Researcher: The target is an SH3b domain-containing protein from Cyanophyceae: MKIPLAALNLTMVLLSQLPIPIPDSQGNYYSNEAPVKGQASPRLMAGSLWKVVTTTLNCRQTPNINSPIIQQFKQGDILQAKVYRGGSDEVLINAKDSQQLPWMPVRRYPENNPCYVRANQRYIQPMSP

The starting minibinder is: QSRRERHERRLAAQAAAFKERHAKVFDALPADKERRFQRLASRLAKAGVSPEEFEAALERMLKKLQ

The two are predicted to dock like this:
């Protein structure tokens, strides 16, 4: 039994529109996703939901280690990345500090208290859509 | 800006640089312990200790807090 070529092409196109964030060699997430068109629902987008994997994680007012702590997260907390929503040109580039390290704007789902966490796999990891 | 104020600002900048060098610790340090660290740093900066004494005190405090 052969899979029709048109079905394979459609499957490949759909899969290519749902990238999972990939960290760099130092575990940093400089982007929640590649610069691609936005999706309708943040809960279902790659890069929308993140799990805290360290015992505690400080969330700060600005993307800076010297910024005040607004909130502290615990292992297992589900964070929603603040995704910029707008038409077909949505870009999810994380803020950089003075050392060029990435910080992600997040909130603990479903709360509405946004703050910044270091965007590194040692602290947070993406959840599958 | 007075000489004391300039020295205090230099020590405050030294504390900020210290936190950047130890960011992996401060990313996860409980908030009450970060407040203790900051209170010590502020007190010593106001007291005008030497940069060497300041650095050593910050290192001792961070070790104690971990």
């Amino acid at each position: 039994m052969k899979i029709p070529l048109a079905a394979l092409n459609l499957t490949m196109v759909l899969l290519s529109q749902l990238p999972i964030p990939i960290p760099d060699s130092q575990g940093n997430y400089y982007s929640n996703e590649a610069p691609v068109k936005g999706q309708a629902s943040p809960r279902l987008m790659a890069g929308s939901l993140w799990k805290v994997v360290t015992t505690t994680l400080n969330c700060r007012q600005t993307p800076n280690i010297n910024s005040p702590i607004i909130q502290q997260f615990k292992q297992g907390d589900i964070l929603q990345a603040k995704v910029y929503r707008g038409g077909s040109d949505e870009v999810l580039i994380n803020a950089k500090d003075s050392q060029q390290l990435p910080w992600m704007p997040v909130r603990r789902y479903p709360e509405n208290n946004p703050c910044y966490v270091r965007a590194n796999q040692r602290y947070i990891q993406p959840m599958s859509p | 800006q007075s000489r004391r104020e300039r020295h205090e600002r230099r020590l405050a900048a030294q504390a900020a640089a210290f936190k950047e060098r130890h960011a992996k610790v401060f990313d996860a340090l409980p908030a009450d312990k970060e407040r203790r660290f900051q209170r010590l740093a502020s007190r010593l900066a106001k007291a005008g200790v030497s940069p060497e004494e300041f650095e050593a005190a910050l290192e001792r405090m961070l070790k104690k807090l971990q």

Modeller: All the structures and effects discussed here come from computational prediction, not measurement.

Researcher: The binder's Lys24, in helix 1, rests against the target's Arg122, another positive residue. Does K24S leave binding increased, decreased or unchanged?

Modeller: Increased, by prediction, so this variant becomes the parent sequence. Ser24 makes a backbone hydrogen bond to the target's Tyr123, and removing the charge probably relieves repulsion from Arg122.

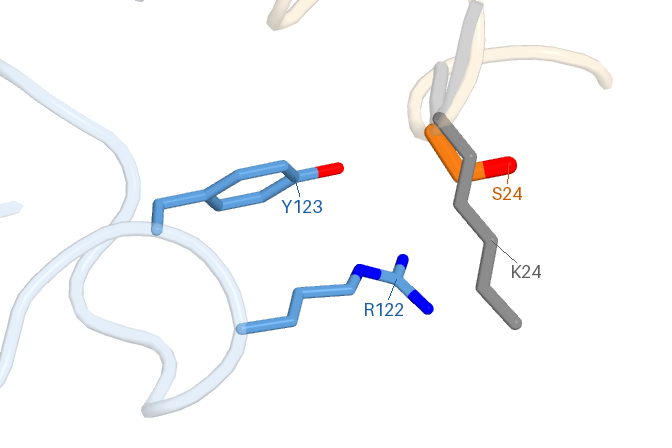
K24S beside target Arg122 and Tyr123, with the old side chain gray, the new one orange and target residues blue. Only one of the repeated predictions is pictured each time, with dashes for its possible hydrogen bonds; the text goes by what most predictions agree on, which may be fewer bonds.

Researcher: I'm thinking about A16I/D27P/L29M. Ala16 has a backbone hydrogen bond to target Asn66, while Asp27 and the loop residue Leu29 bond likewise to target Asn58. Asp27 also touches target Arg118 and Tyr123. Worth it?

Modeller: Probably not; binding is predicted to fall steeply. No reliable bound arrangement emerges. Proline lacks an amide hydrogen and could disrupt the backbone pairing with Asn58, but this step doesn't isolate it.

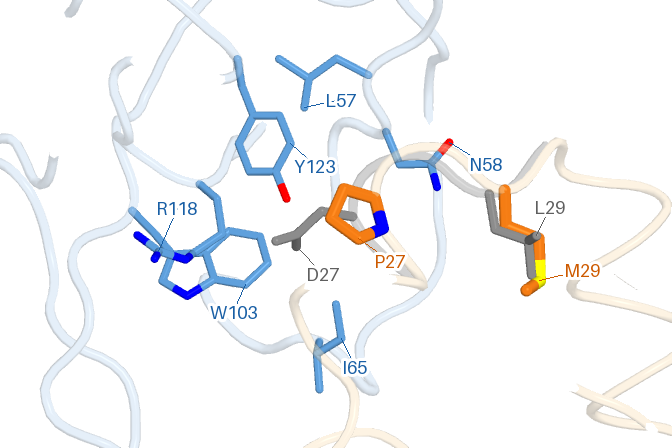
D27P and L29M overlaid on the parent's pose, near target Asn58, Arg118 and Tyr123.

Researcher: Can E20W/A23I/L29V be regarded as beneficial? Glu20 and Leu29 make backbone hydrogen bonds to target Gln99 and Asn58 respectively, and Ala23 sits against target Ile65.

Modeller: No, it is predicted to be highly detrimental, and the binder's placement becomes uncertain. Added bulk may crowd helix 1 against the target, though any of the three mutations could be responsible.

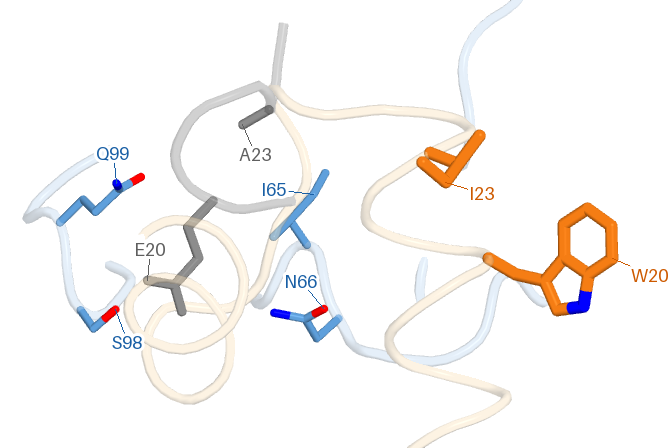
E20W and A23I on the parent's pose, with target Ile65, Asn66 and Gln99.

Researcher: Ala28, at the end of helix 1, has a backbone hydrogen bond to target Thr56. Judge A28R: does binding drop?

Modeller: No, predicted binding climbs, and A28R joins K24S in the parent sequence. Arg28 keeps that bond and also lies against target Tyr123, probably supplying packing that alanine is too small to offer.

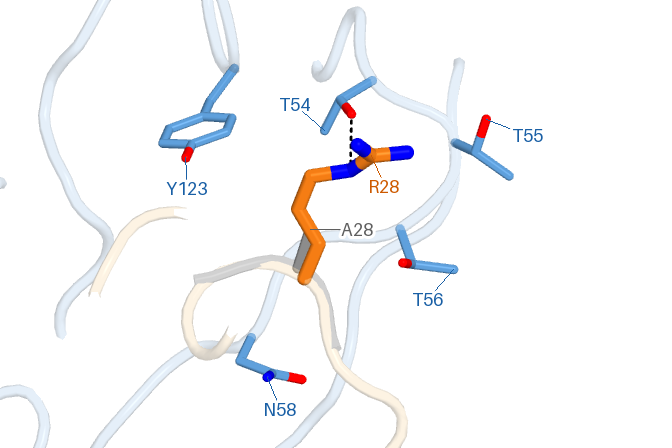
A28R with target Thr56, Asn58 and Tyr123.

Researcher: Ser24 now only grazes target Arg122 and Tyr123. What does reverting it with S24K do?

Modeller: It weakens predicted binding, so serine stays. Lysine again sits beside Arg122, and the repulsion seems to outweigh new contacts from Glu20 to target Gln99 and from Arg28 to target Thr55.

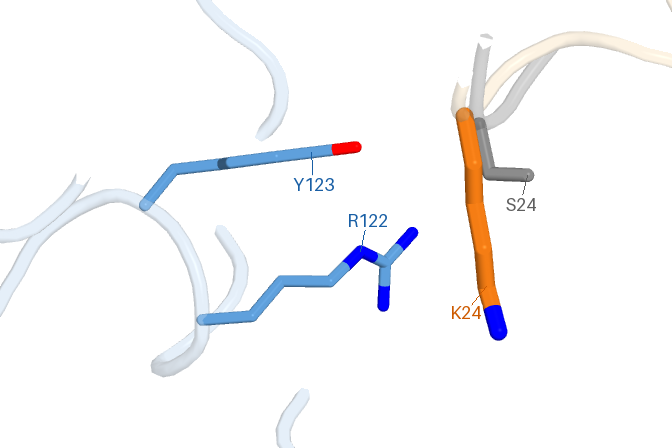
S24K with target Arg122 and Tyr123.

Researcher: Phe26, in helix 1, leans on target Ile65 and makes backbone hydrogen bonds to target Asn58 and Arg60. How would you classify binding after F26K?

Modeller: Greatly decreased in the prediction, with no dependable pose. Lysine is probably a poor substitute for a ring against nonpolar Ile65, and it brings positive charge toward Arg60.

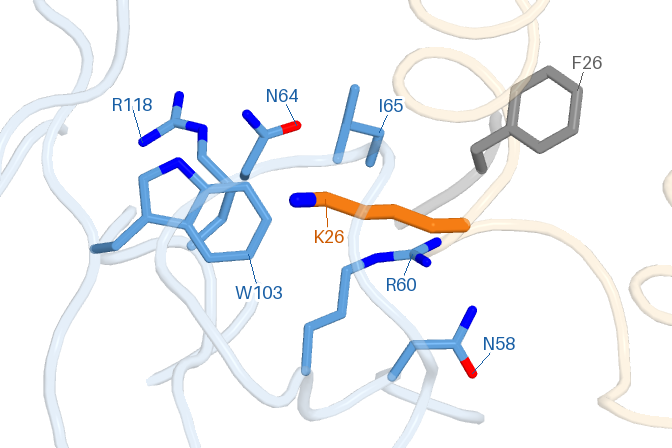
F26K overlaid on the parent's pose, near target Asn58, Arg60 and Ile65.

Researcher: Lys19, also in helix 1, touches target Asn66 and lies near the like charge of target Arg60. Is K19E worth it?

Modeller: Probably not; a large loss of binding is predicted, and the binder has no clear placement. Glutamate might be expected to suit Arg60, so the contacts don't explain this.

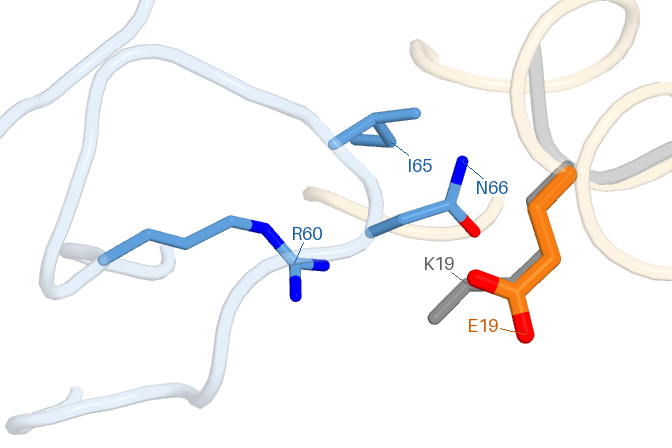
K19E on the parent's pose, with target Arg60, Ile65 and Asn66.

Researcher: Is A23V/L29N/A31L beneficial? Ala23 meets target Ile65, Leu29 has its backbone bond to target Asn58, and Ala31, in helix 2, brushes target Ile69 and Gln72.

Modeller: No, it is computed to be very harmful, leaving no trustworthy complex. The alanines may occupy tight spaces, but their replacement can't be separated from the loop mutation.

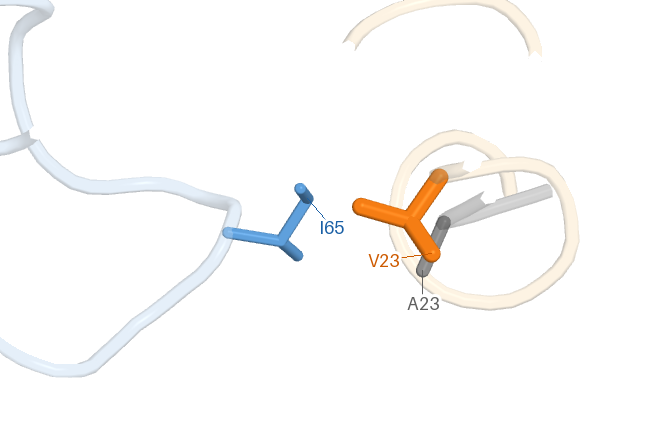
A23V overlaid on the parent's pose, beside target Ile65.

Researcher: Back to Lys19, next to target Asn66 and Arg60. Does binding drop with K19M?

Modeller: Yes, predicted binding drops sharply, and the pose is uncertain. Both reversing and removing the charge fare badly, suggesting that lysine contributes something its contacts don't reveal.

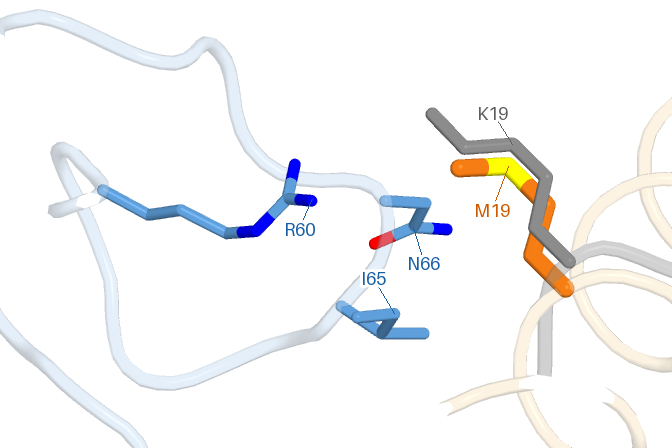
K19M with target Arg60, Ile65 and Asn66.

Researcher: What does A16N/E20N/R28Y do? Ala16 has its backbone bond to target Asn66, Glu20 now rests on target Ile65, and Arg28 contacts target Thr56 and Tyr123.

Modeller: It greatly weakens modelled binding. Asn16 touches Asn66 without the bond, Asn20 meets target Gln99, and Tyr28 makes backbone bonds to target Thr56 and Gln72 but leaves Tyr123. Asp27 gains a salt bridge to target Arg118. The lost contacts may matter more than those gained, though no single mutation can be blamed.

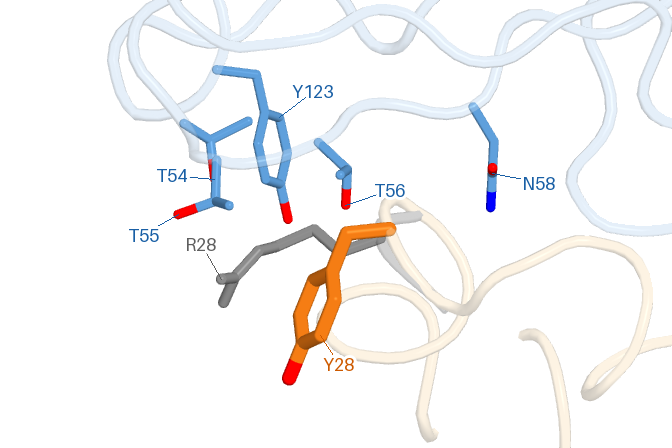
R28Y with target Thr56, Asn58 and Tyr123.

Researcher: Classify the effect of A16G/E20L/D27P. On the target, Ala16 contacts Asn66, Glu20 contacts Ile65, and Asp27 contacts Asn58, Arg118 and Tyr123.

Modeller: Predicted binding is much decreased, with no settled arrangement. Glycine and proline both tend to destabilize helices, so helix 1 may lose the shape that presents these contacts.

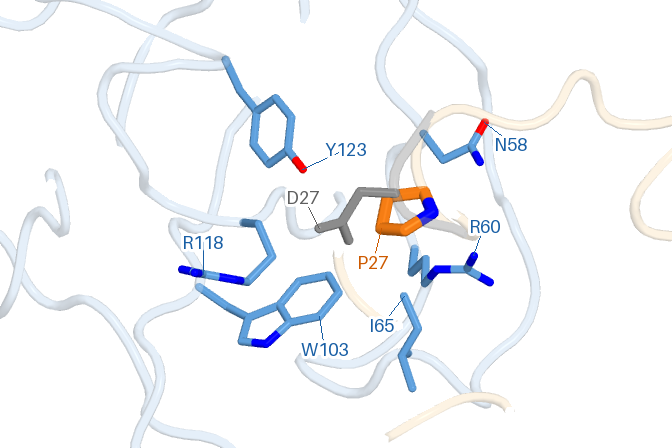
D27P on the parent's pose, near target Asn58, Arg118 and Tyr123.

Researcher: Glu34, in helix 2, forms a salt bridge with target Arg60 and lies against target Ile69. Is E34D worth making?

Modeller: Probably not; binding is expected to fall a long way. Asp34 retains both contacts, so they don't account for the loss. Perhaps the shorter side chain holds them with poorer geometry.

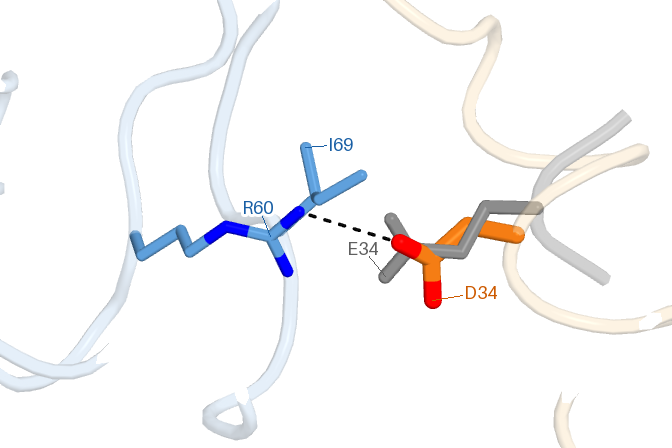
E34D with target Arg60 and Ile69.

Researcher: Pro30, in the binder's loop, makes only glancing contact with target Gln72. Can P30A be considered beneficial?

Modeller: No, it is predicted to be severely detrimental, and the binder can't be placed with confidence. Proline's rigidity may hold the turn between helices 1 and 2, positioning its neighbours for the target.

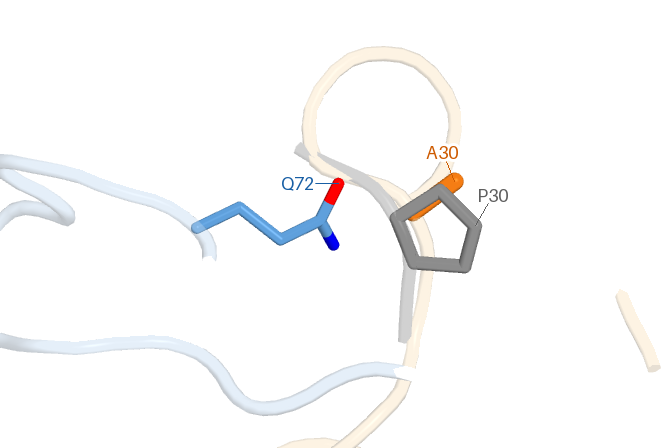
P30A beside target Gln72.

Researcher: Judge E20H/S24L/D27M. On the target, Glu20 touches Ile65, Ser24 skims Arg122 and Tyr123, and Asp27 hydrogen-bonds to Asn58 and Tyr123. Does binding drop?

Modeller: Yes, it drops heavily in the prediction, with no convincing pose. Losing aspartate's polar contacts could contribute, but the three effects are entangled.

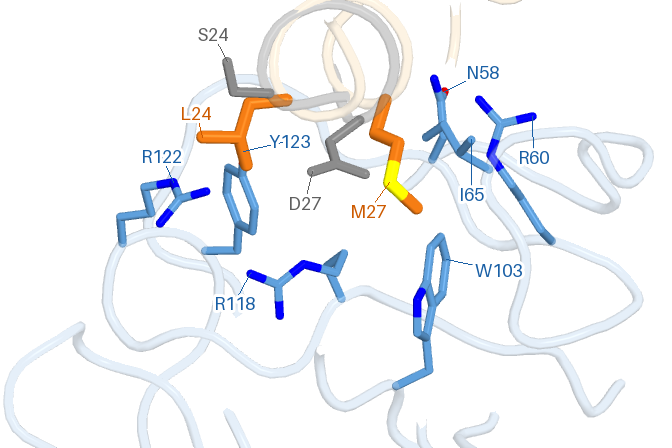
D27M and S24L overlaid on the parent's pose, near target Asn58, Arg122 and Tyr123.

Researcher: What does A16E/E20W/E34R do to binding? Ala16 and Glu20 contact target Asn66 and Ile65 respectively, and Glu34 pairs with target Arg60.

Modeller: It weakens computed binding drastically, leaving the new contacts unclear. Arg34 would turn a salt bridge into repulsion, a plausible cause, though the other mutations may also hurt.

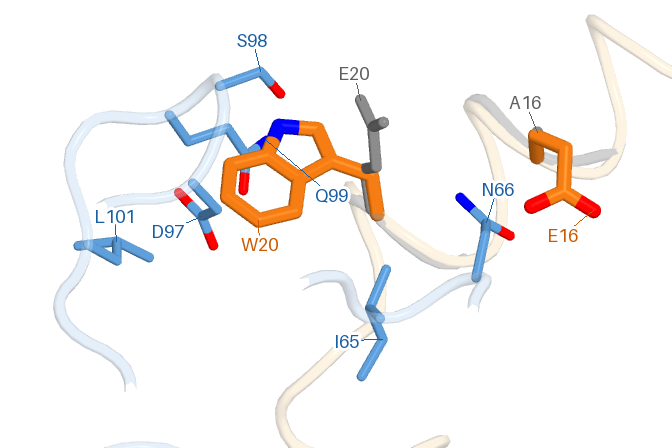
E20W and A16E on the parent's pose, with target Ile65, Asn66 and Gln99.

Researcher: Return to Phe26, with its packing against target Ile65 and backbone bonds to target Asn58 and Arg60. How do you classify F26Q?

Modeller: As a large predicted decrease, without a reliable pose. Neutral glutamine fares badly, as lysine does, which points to loss of the hydrophobic ring as the shared problem.

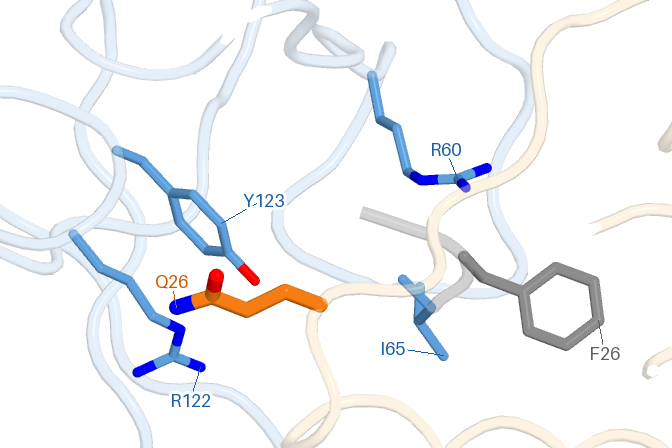
F26Q overlaid on the parent's pose, near target Arg60 and Ile65.

Researcher: I'm considering D27L. Asp27 pairs backbone to backbone with target Asn58, rests against target Arg118 and Tyr123, and hydrogen-bonds to that tyrosine. Worthwhile?

Modeller: Probably not; binding is predicted to fall, so the parent sequence still carries just K24S/A28R. Leu27 keeps the pairing and packing and also reaches target Ile65 and Trp103, but loses the hydrogen bond to Tyr123 and an additional one to Asn58. Polar bonding seems more valuable here than extra nonpolar contact.

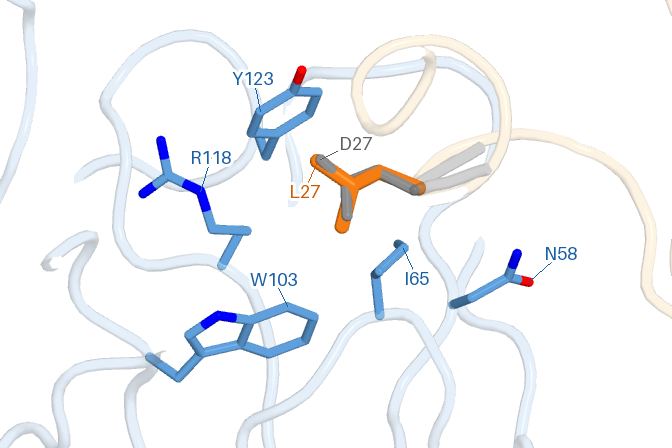
D27L with target Asn58, Ile65, Trp103, Arg118 and Tyr123.

Researcher: Can R28V/Q38N/A56R be regarded as beneficial? Arg28 contacts target Thr56 and Tyr123. The binder's Gln38, in helix 2, and Ala56, in helix 3, have no consistent contact with the target.

Modeller: Yes, a benefit is predicted, and this becomes the parent sequence. Val28 keeps the backbone bond to Thr56 and nestles against both Thr56 and Tyr123, while the binder's Asn38 and Arg56 still make no lasting contact. Glu20 now touches target Gln99, and Lys19 is no longer close to target Arg60. Valine's compact fit may explain the gain, but the other mutations could share the credit.

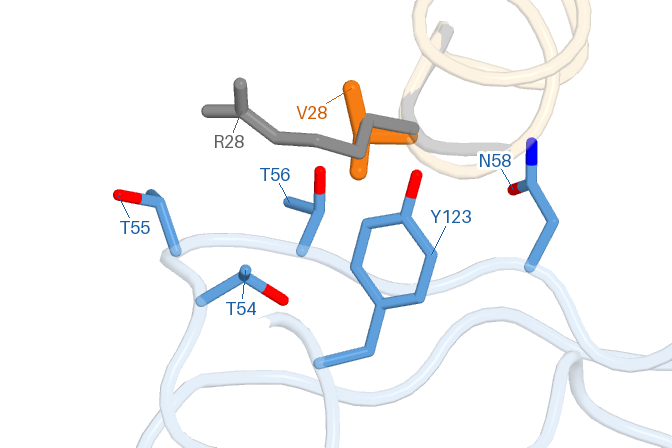
R28V with target Thr56, Asn58 and Tyr123.

Researcher: Which design is best overall?

Modeller: That one, which differs from the start by K24S/A28V/Q38N/A56R. It ranks far above the start in predicted binding, and its interface is modelled with confidence. Its sequence is: QSRRERHERRLAAQAAAFKERHASVFDVLPADKERRFNRLASRLAKAGVSPEEFERALERMLKKLQ

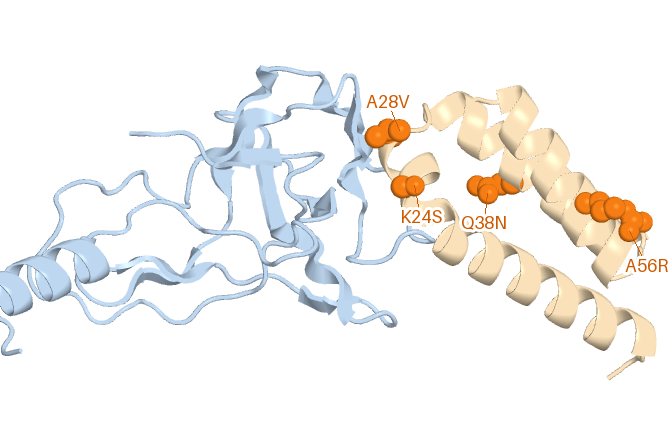
The whole final complex, with the target pale blue, the binder pale orange and side chains that differ from the start as orange spheres.

Researcher: What does this target want from a binder?

Modeller: The predictions favor backbone hydrogen bonds from binder positions 26 to 29 to the target's strand residues Thr56, Asn58 and Arg60. In that stretch, they favor a hydrophobic ring at 26 against target Ile65, aspartate at 27 bonding to target Tyr123, and a side chain at 28 that lies against that tyrosine, as valine and arginine do. Elsewhere on the binder, they prefer small, neutral serine at 24, glutamate's full reach at 34 toward target Arg60, and keeping Lys19 and Pro30.

They argue against lysine at 24 beside target Arg122, polar replacements for Phe26, leucine at 27 and a shorter acid at 34. Keeping Ala16, Glu20, Ala23, Leu29 and Ala31 and avoiding proline at 27 also looks prudent, though that evidence comes only from combined mutations.